# Shaping a minibinder against a HEAT repeat protein

A tryptophan stood out at the binding site of this HEAT repeat domain-containing protein from Pseudomonadota. Its broad ring shared a mostly helical surface with several acidic side chains, a phenylalanine, a tyrosine, and some arginines and lysines.

Target sequence: MSGLYEKAEFALRANDSAAFWAALAGVDAHMTAPLLARLLLEDWHEEHEDIVFELGLIGENCATSAIAQAAQKNFEYLVRWGNLEEFQRKCAYALARIGSGDSKVALELMAQQFDTGVSKYAEEGLRHWAVPVKKRG

Starting 73-residue minibinder: SERIERLLKEFYALFGDVERAATMSRETYVAAIHKVRPVYKALRRALQKEIKATGSEELKPRLKEIRELMAMF

Here is the predicted structure of the unmutated complex.
Amino acid sequence: MSGLYEKAEFALRANDSAAFWAALAGVDAHMTAPLLARLLLEDWHEEHEDIVFELGLIGENCATSAIAQAAQKNFEYLVRWGNLEEFQRKCAYALARIGSGDSKVALELMAQQFDTGVSKYAEEGLRHWAVPVKKRG
Amino acid sequence: SERIERLLKEFYALFGDVERAATMSRETYVAAIHKVRPVYKALRRALQKEIKATGSEELKPRLKEIRELMAMF
């Protein structure tokens, strides 16, 4: 694993998602969450739905801040294709799956917004809180 | 269309596996999710294009349903 973060960092600086995913191949999913969280906030790719879905499956709290920030972003291709609200909903569900104290606070703050997409999906996420329950290691 | 019908059948079959896997190991659950996700994205795109082209009132609730199912997992 000694080159994992170096290879992923290089791919991020090069805007090269193929190299990024290649660097993560065969790596334990829990180890990849900080790197996926960084890629999630980049705007040069069109993989945000896949990344946020994966972060919810992984369930590491380290992704909480990035997911909450991504939910506020209007990624151009998601707006263009009419999938922005679905993405916002996936962010809320990813936070619910993480099920941490930080992710609950993130959902609560999002629910207080008057933005129609983000706030209603945050309320939905809170209703489904901690689903599914992660197995301990 | 034939493609949409095929993708619908495949999606619901694979999604049934996700529901069953939710009560099994994490590995089985993750594998099931990874199988349905590409089919979902292909189906979503096909439905969006067909609805835009035809204005179909029949396909709109189908698109809504699959989006809601996938949003929960």

All structures and binding effects here were predicted by computer, not measured in a lab. Each step mutated the baseline, the best design so far, and mutations were kept only when they produced a new baseline. Mutated residues belonged to the binder, and the partners they touched belonged to the target.

1. The first step changed arginine 44 to lysine and arginine 45 to phenylalanine, both in the binder's second helix. Arg44 had formed salt bridges with Glu49 and Glu86, while Arg45 had grazed Trp81. The variant was predicted to bind far worse. It could not be placed reliably on the target, leaving the cause unclear.

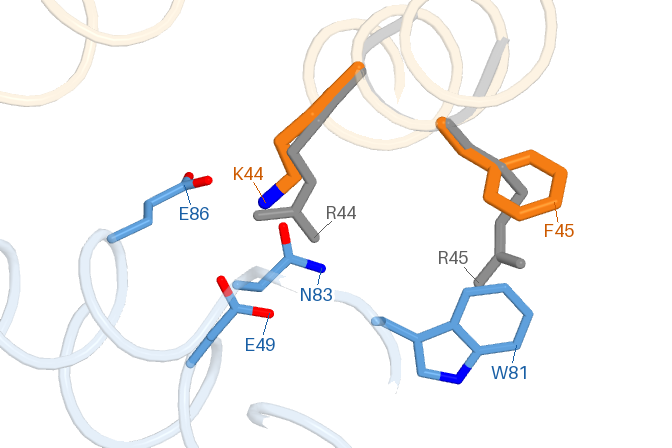
Arginine 44 to lysine and arginine 45 to phenylalanine on the earlier pose, with old side chains gray, new ones orange, and target Glu49, Trp81, Asn83 and Glu86 blue. Dashes in these pictures mark polar contacts in a single prediction; some don't hold up in repeat predictions, and the text doesn't count them.

2. Next came tyrosine 29 to glutamine, arginine 44 to leucine and arginine 67 to isoleucine. Tyr29 had rested against Pro132, Arg44 had paired with Glu49 and Glu86, and Arg67, in the third helix, had bonded to Asn83 and Glu86. The ranking hardly moved. Both arginines' salt bridges vanished, but the binder shifted, bringing its Gln29 against target Leu57 and its Glu68 to target Arg89, which may have compensated.

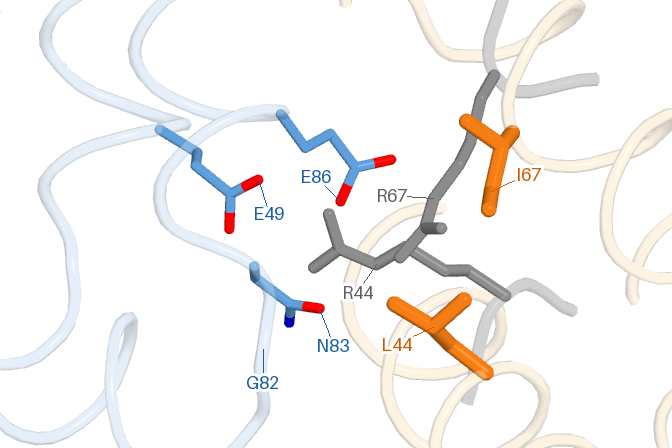
Arginine 44 to leucine and arginine 67 to isoleucine, near target Glu49, Asn83 and Glu86.

3. Arginine 44 to serine replaced the same partner of Glu49 and Glu86, while methionine 70 to valine altered a residue that had brushed Lys90. Binding was far less likely, by the model, and no dependable pose emerged. Lost charge alone seemed an incomplete explanation, since the Leu44 variant had held its rank.

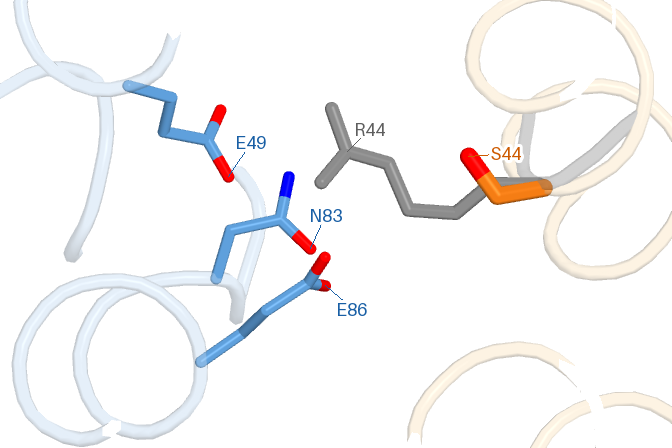
Arginine 44 to serine on the earlier pose, with target Glu49, Asn83 and Glu86.

4. This step paired arginine 37 to leucine with phenylalanine 73 to isoleucine. Arg37, in the second helix, had bridged to Asp50 and Glu54 and leaned on Phe53; the terminal Phe73 had skimmed Phe53 and Arg97. The pair ranked lower. Its placement was uncertain, though leucine's inability to pair with acids offered one possible reason.

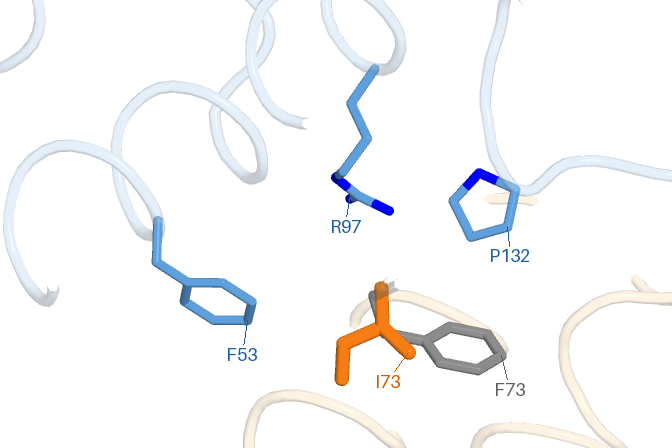
Phenylalanine 73 to isoleucine, beside target Phe53, Arg97 and Pro132.

5. Lysine 41 to asparagine came with methionine 72 to tyrosine. Lys41 had formed a salt bridge with Asp50, and Met72, in the binder's tail, had touched Tyr93 while its backbone hydrogen-bonded to Arg97. The mutations were expected to reduce affinity. Without a trustworthy pose, the contacts could not say why.

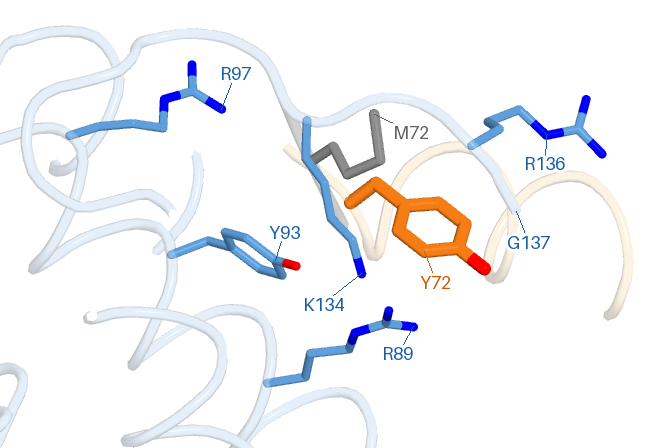
Methionine 72 to tyrosine, with target residues including Arg89, Tyr93 and Arg97.

6. Three mutations arrived together: arginine 26 to tyrosine, arginine 67 to tyrosine and methionine 72 to valine. Arg26 had bonded to the Leu57 backbone, Arg67 to Asn83 and Glu86, and Met72 had met Tyr93 and Arg97. Predicted to bind far better, this became the baseline. In a shifted pose, Tyr26 kept the backbone bond and reached Lys134, Tyr67 lay against Trp81, Asn83 and Glu86, and Val72 added contact with Arg89. Broader packing probably helped, though no single mutation could be credited.

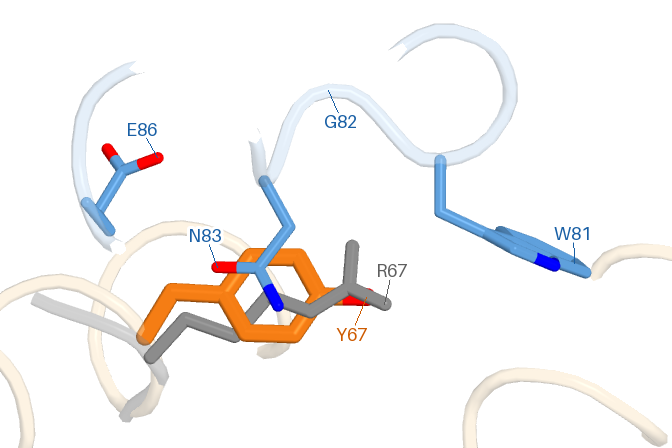
Arginine 67 to tyrosine, with the old binder on the new pose, near target Trp81, Asn83 and Glu86.

7. The next variant combined arginine 37 to isoleucine, leucine 63 to methionine and phenylalanine 73 to glutamate. Arg37 had engaged Asp50, Phe53 and Glu54, Leu63 had touched Trp81, and Phe73 had rested on Phe53. It ranked far lower and had no reliable pose. Removing a positive charge and adding a negative one may have suited this acidic area poorly.

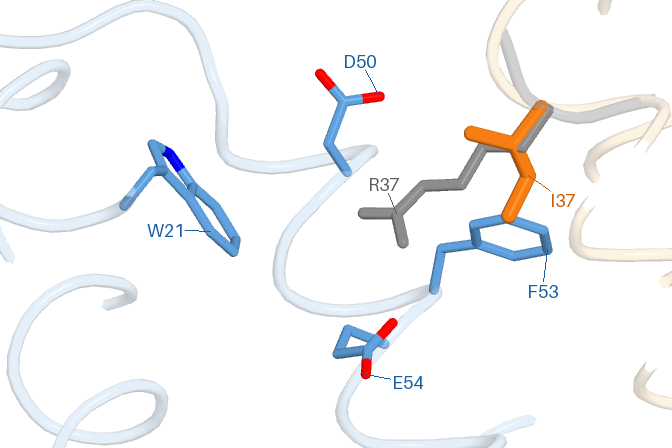
Arginine 37 to isoleucine on the earlier pose, with target Asp50, Phe53 and Glu54.

8. Isoleucine 33 to leucine and leucine 63 to phenylalanine altered hydrophobic contacts with Phe53 and Trp81, respectively. They were expected to reduce affinity sharply. Both new side chains kept those partners, so the contacts explained little, although the binder's Tyr29, Lys64 and Met70 lost interactions elsewhere.

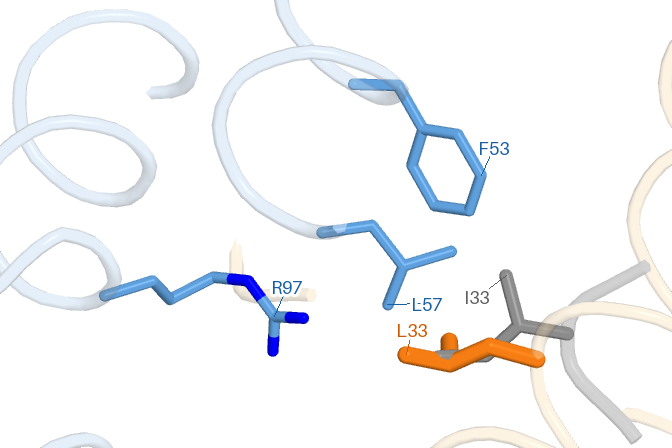
Isoleucine 33 to leucine, beside target Phe53, Leu57 and Arg97.

9. Arginine 44 to lysine returned, now with lysine 64 to tyrosine. In this baseline, Arg44 had paired with Glu49 and Asp50, and Lys64 with Glu86 and the Gly82 backbone. By the model, the variant was less likely to bind. Lys44 held only Glu49, and Tyr64 merely grazed Trp81 and Gly82, suggesting that the lost salt bridges mattered.

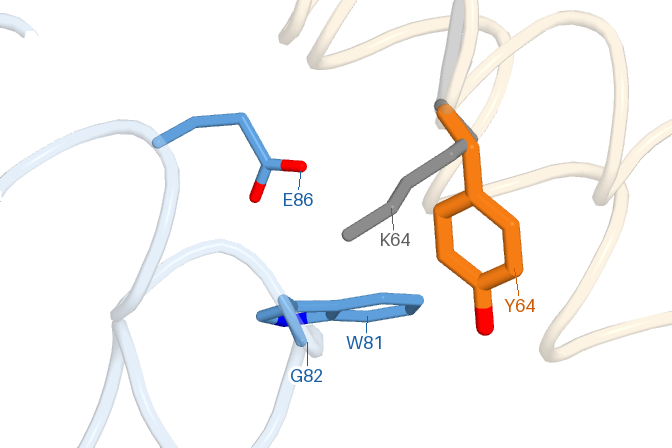
Lysine 64 to tyrosine, near target Trp81, Gly82 and Glu86.

10. Tyrosine 29 to histidine and tyrosine 40 to lysine both fell in the second helix. Tyr29 had lain against Lys134, while Tyr40 had touched and hydrogen-bonded to Glu49. Predicted binding was far worse, with no credible pose to inspect. A positive charge near an acid was apparently not enough to make up for the two tyrosines.

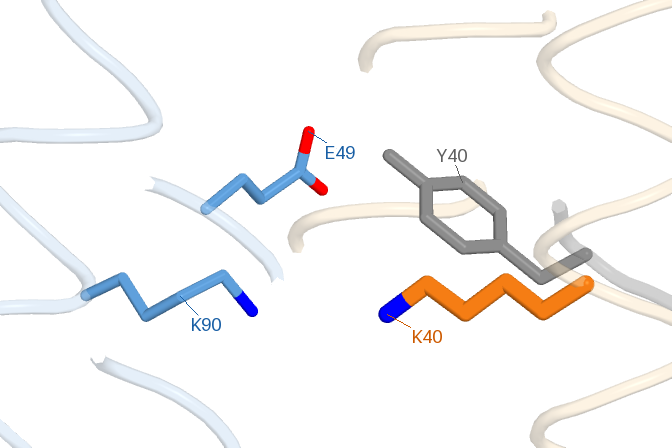
Tyrosine 40 to lysine on the earlier pose, with target Glu49 and Lys90.

11. This step changed lysine 49 to isoleucine and tyrosine 67 to arginine. The binder's Lys49 had lacked a steady partner, whereas Tyr67 had covered Trp81, Asn83 and Glu86. The design ranked higher and became the baseline. The pose shifted, with Ile49 meeting Trp81 and Arg67 bonding to Asn83, Glu86 and the Gly82 backbone. The pair plausibly divided the work, offering a hydrophobic surface to the ring and a positive charge to the acid.

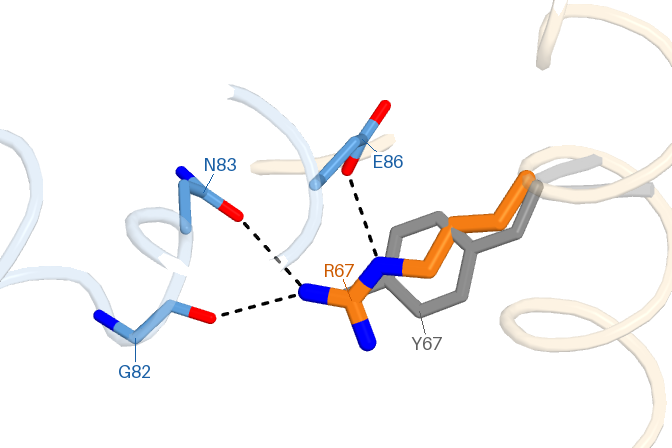
Tyrosine 67 to arginine, with the old binder on the new pose, near target Gly82, Asn83 and Glu86.

12. Arginine 44 to lysine was then combined with arginine 67 to isoleucine. Both arginines had engaged Asn83 and Glu86, with Arg44 also reaching Glu49 and Arg67 reaching Gly82. The model made binding far less likely. Lys44 retained the salt bridges, but Ile67 only rested against Glu86. The missing polar bonds probably mattered in this pose, although step 2 had accommodated Ile67 in another.

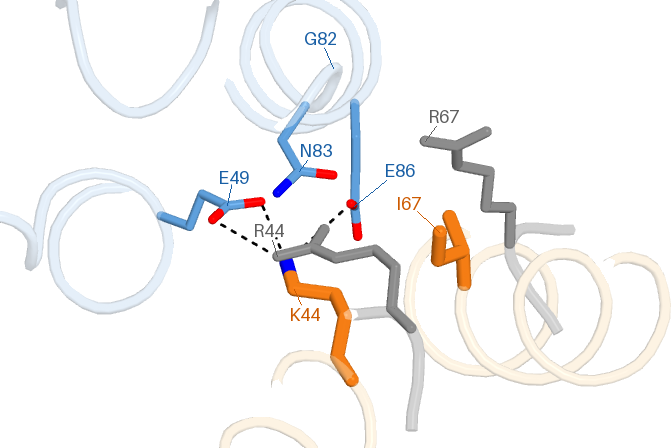
Arginine 44 to lysine and arginine 67 to isoleucine, beside target Glu49, Gly82, Asn83 and Glu86.

13. Arginine 37 to glutamate joined arginine 45 to valine and isoleucine 49 to lysine. Arg37 had paired with Asp50 and touched Phe53, close to the like-charged Lys90; the other two had contacted Trp81. The trio ranked far lower and could not be placed with confidence. Repulsion from the target's acids and poorer packing on its tryptophan were both plausible causes.

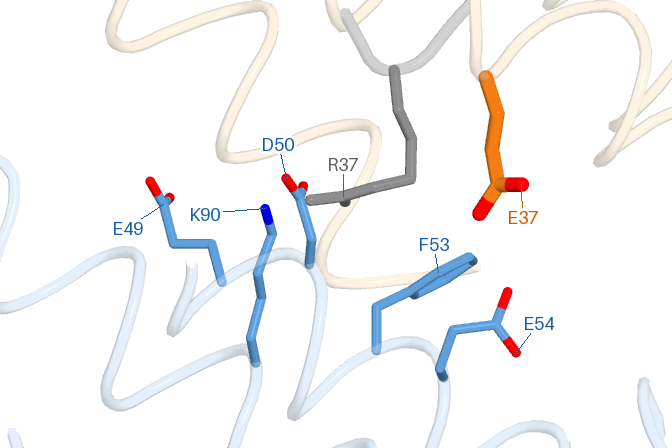
Arginine 37 to glutamate, among target Glu49, Asp50, Phe53, Glu54 and Lys90.

14. Alanine 22 to serine, in the first helix, accompanied arginine 37 to proline. Ala22 had bonded to Lys134 through its backbone, and Arg37 had held Asp50 and Phe53. This variant was predicted to bind much worse. Ser22 kept the bond, while Pro37 touched Phe53 in a shifted pose but lost the salt bridge. Proline may also have strained the helix.

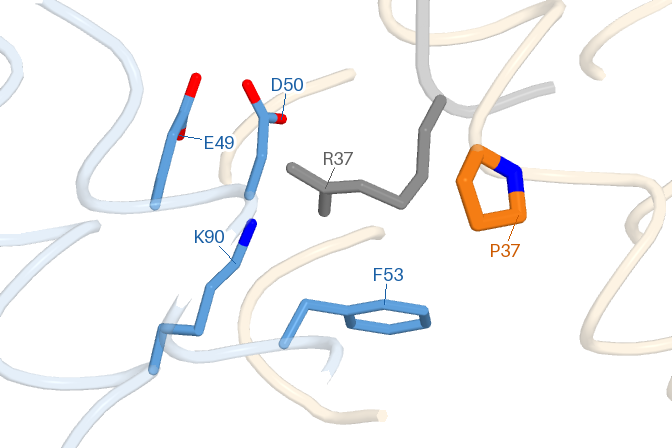
Arginine 37 to proline, near target Glu49, Asp50, Phe53 and Lys90.

15. The mutations here were alanine 22 to glutamate, threonine 23 to glycine and phenylalanine 73 to tyrosine. Ala22 had bonded to Lys134, Thr23 had brushed it, and Phe73 had leaned on Phe53. Expected affinity was essentially unchanged. Those contacts all survived, probably because the bond used the binder's backbone and tyrosine preserved the aromatic ring.

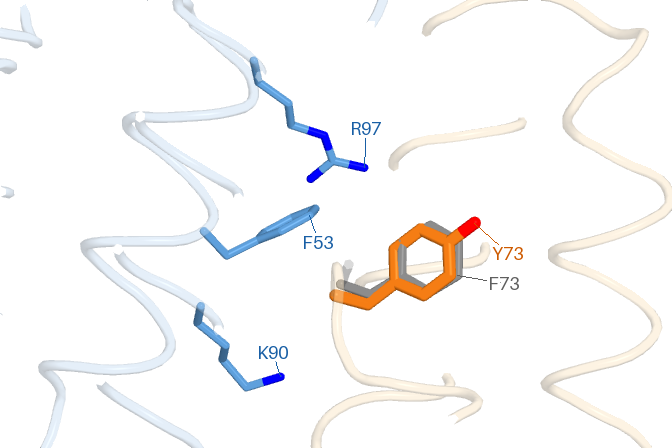
Phenylalanine 73 to tyrosine, with target Phe53, Lys90 and Arg97.

16. Arginine 45 to valine and glutamine 48 to serine shortened two side chains. Arg45 had lain against Trp81, while Gln48 had hydrogen-bonded to that residue's backbone and to Asn83. The result ranked far lower. Both replacements touched Trp81, but the hydrogen bonds were gone, perhaps because serine could not reach far enough.

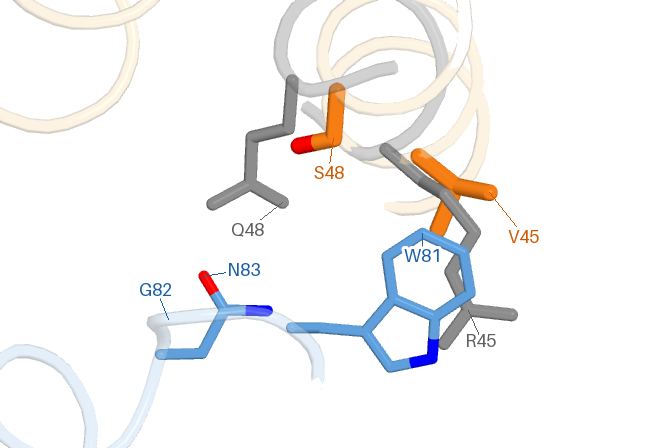
Glutamine 48 to serine and arginine 45 to valine, beside target Trp81, Gly82 and Asn83.

17. Leucine 47 to isoleucine came with valine 72 to aspartate. Leu47 had made no lasting target contact; Val72 had touched Tyr93 and bonded through its backbone to Arg97. The pair was expected to enhance affinity and was kept. Asp72 preserved both contacts and added a salt bridge to Arg97. With Ile47 still lacking a partner, that bridge was a plausible explanation, though neither mutation was tested alone.

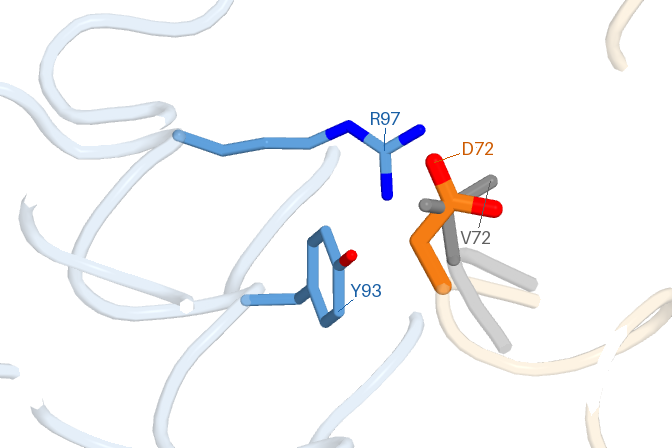
Valine 72 to aspartate, with target Tyr93 and Arg97.

The design from step 17 was the best overall, predicted to bind far better than the start. It differed by arginine 26 to tyrosine, leucine 47 to isoleucine, lysine 49 to isoleucine and methionine 72 to aspartate.

Final sequence: SERIERLLKEFYALFGDVERAATMSYETYVAAIHKVRPVYKALRRAIQIEIKATGSEELKPRLKEIRELMADF

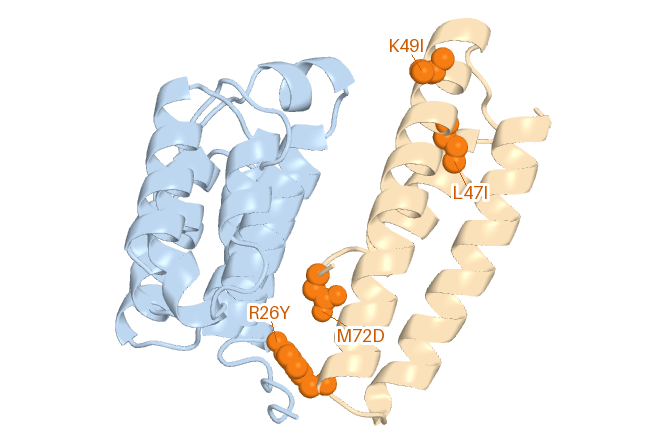
The final complex, with the target pale blue, the binder pale orange, and side chains that differed from the start as orange spheres.

The predictions favored long, positive side chains facing the target's Glu49, Asp50 and Glu86, supplied by binder Arg37, Lys41, Arg44 and Arg67, with binder Tyr40 adding a hydrogen bond. Around target Trp81, they favored packing from binder Arg45 and Ile49 and the polar reach of Gln48. Binder Ile33 and an aromatic ring at position 73 suited target Phe53, tyrosines at 26 and 29 suited target Lys134, and aspartate at 72 complemented target Arg97.

Mutations always came in groups, so the warnings were patterns rather than proofs. Every variant that replaced the binder's Arg37 or put lysine at 44 ranked lower, as did those that shortened positions 45 and 48, replaced tyrosines 29 and 40, or reshaped the hydrophobic residues at 33 and 63. The predictions favored leaving those positions intact while adding packing and matched charges around them.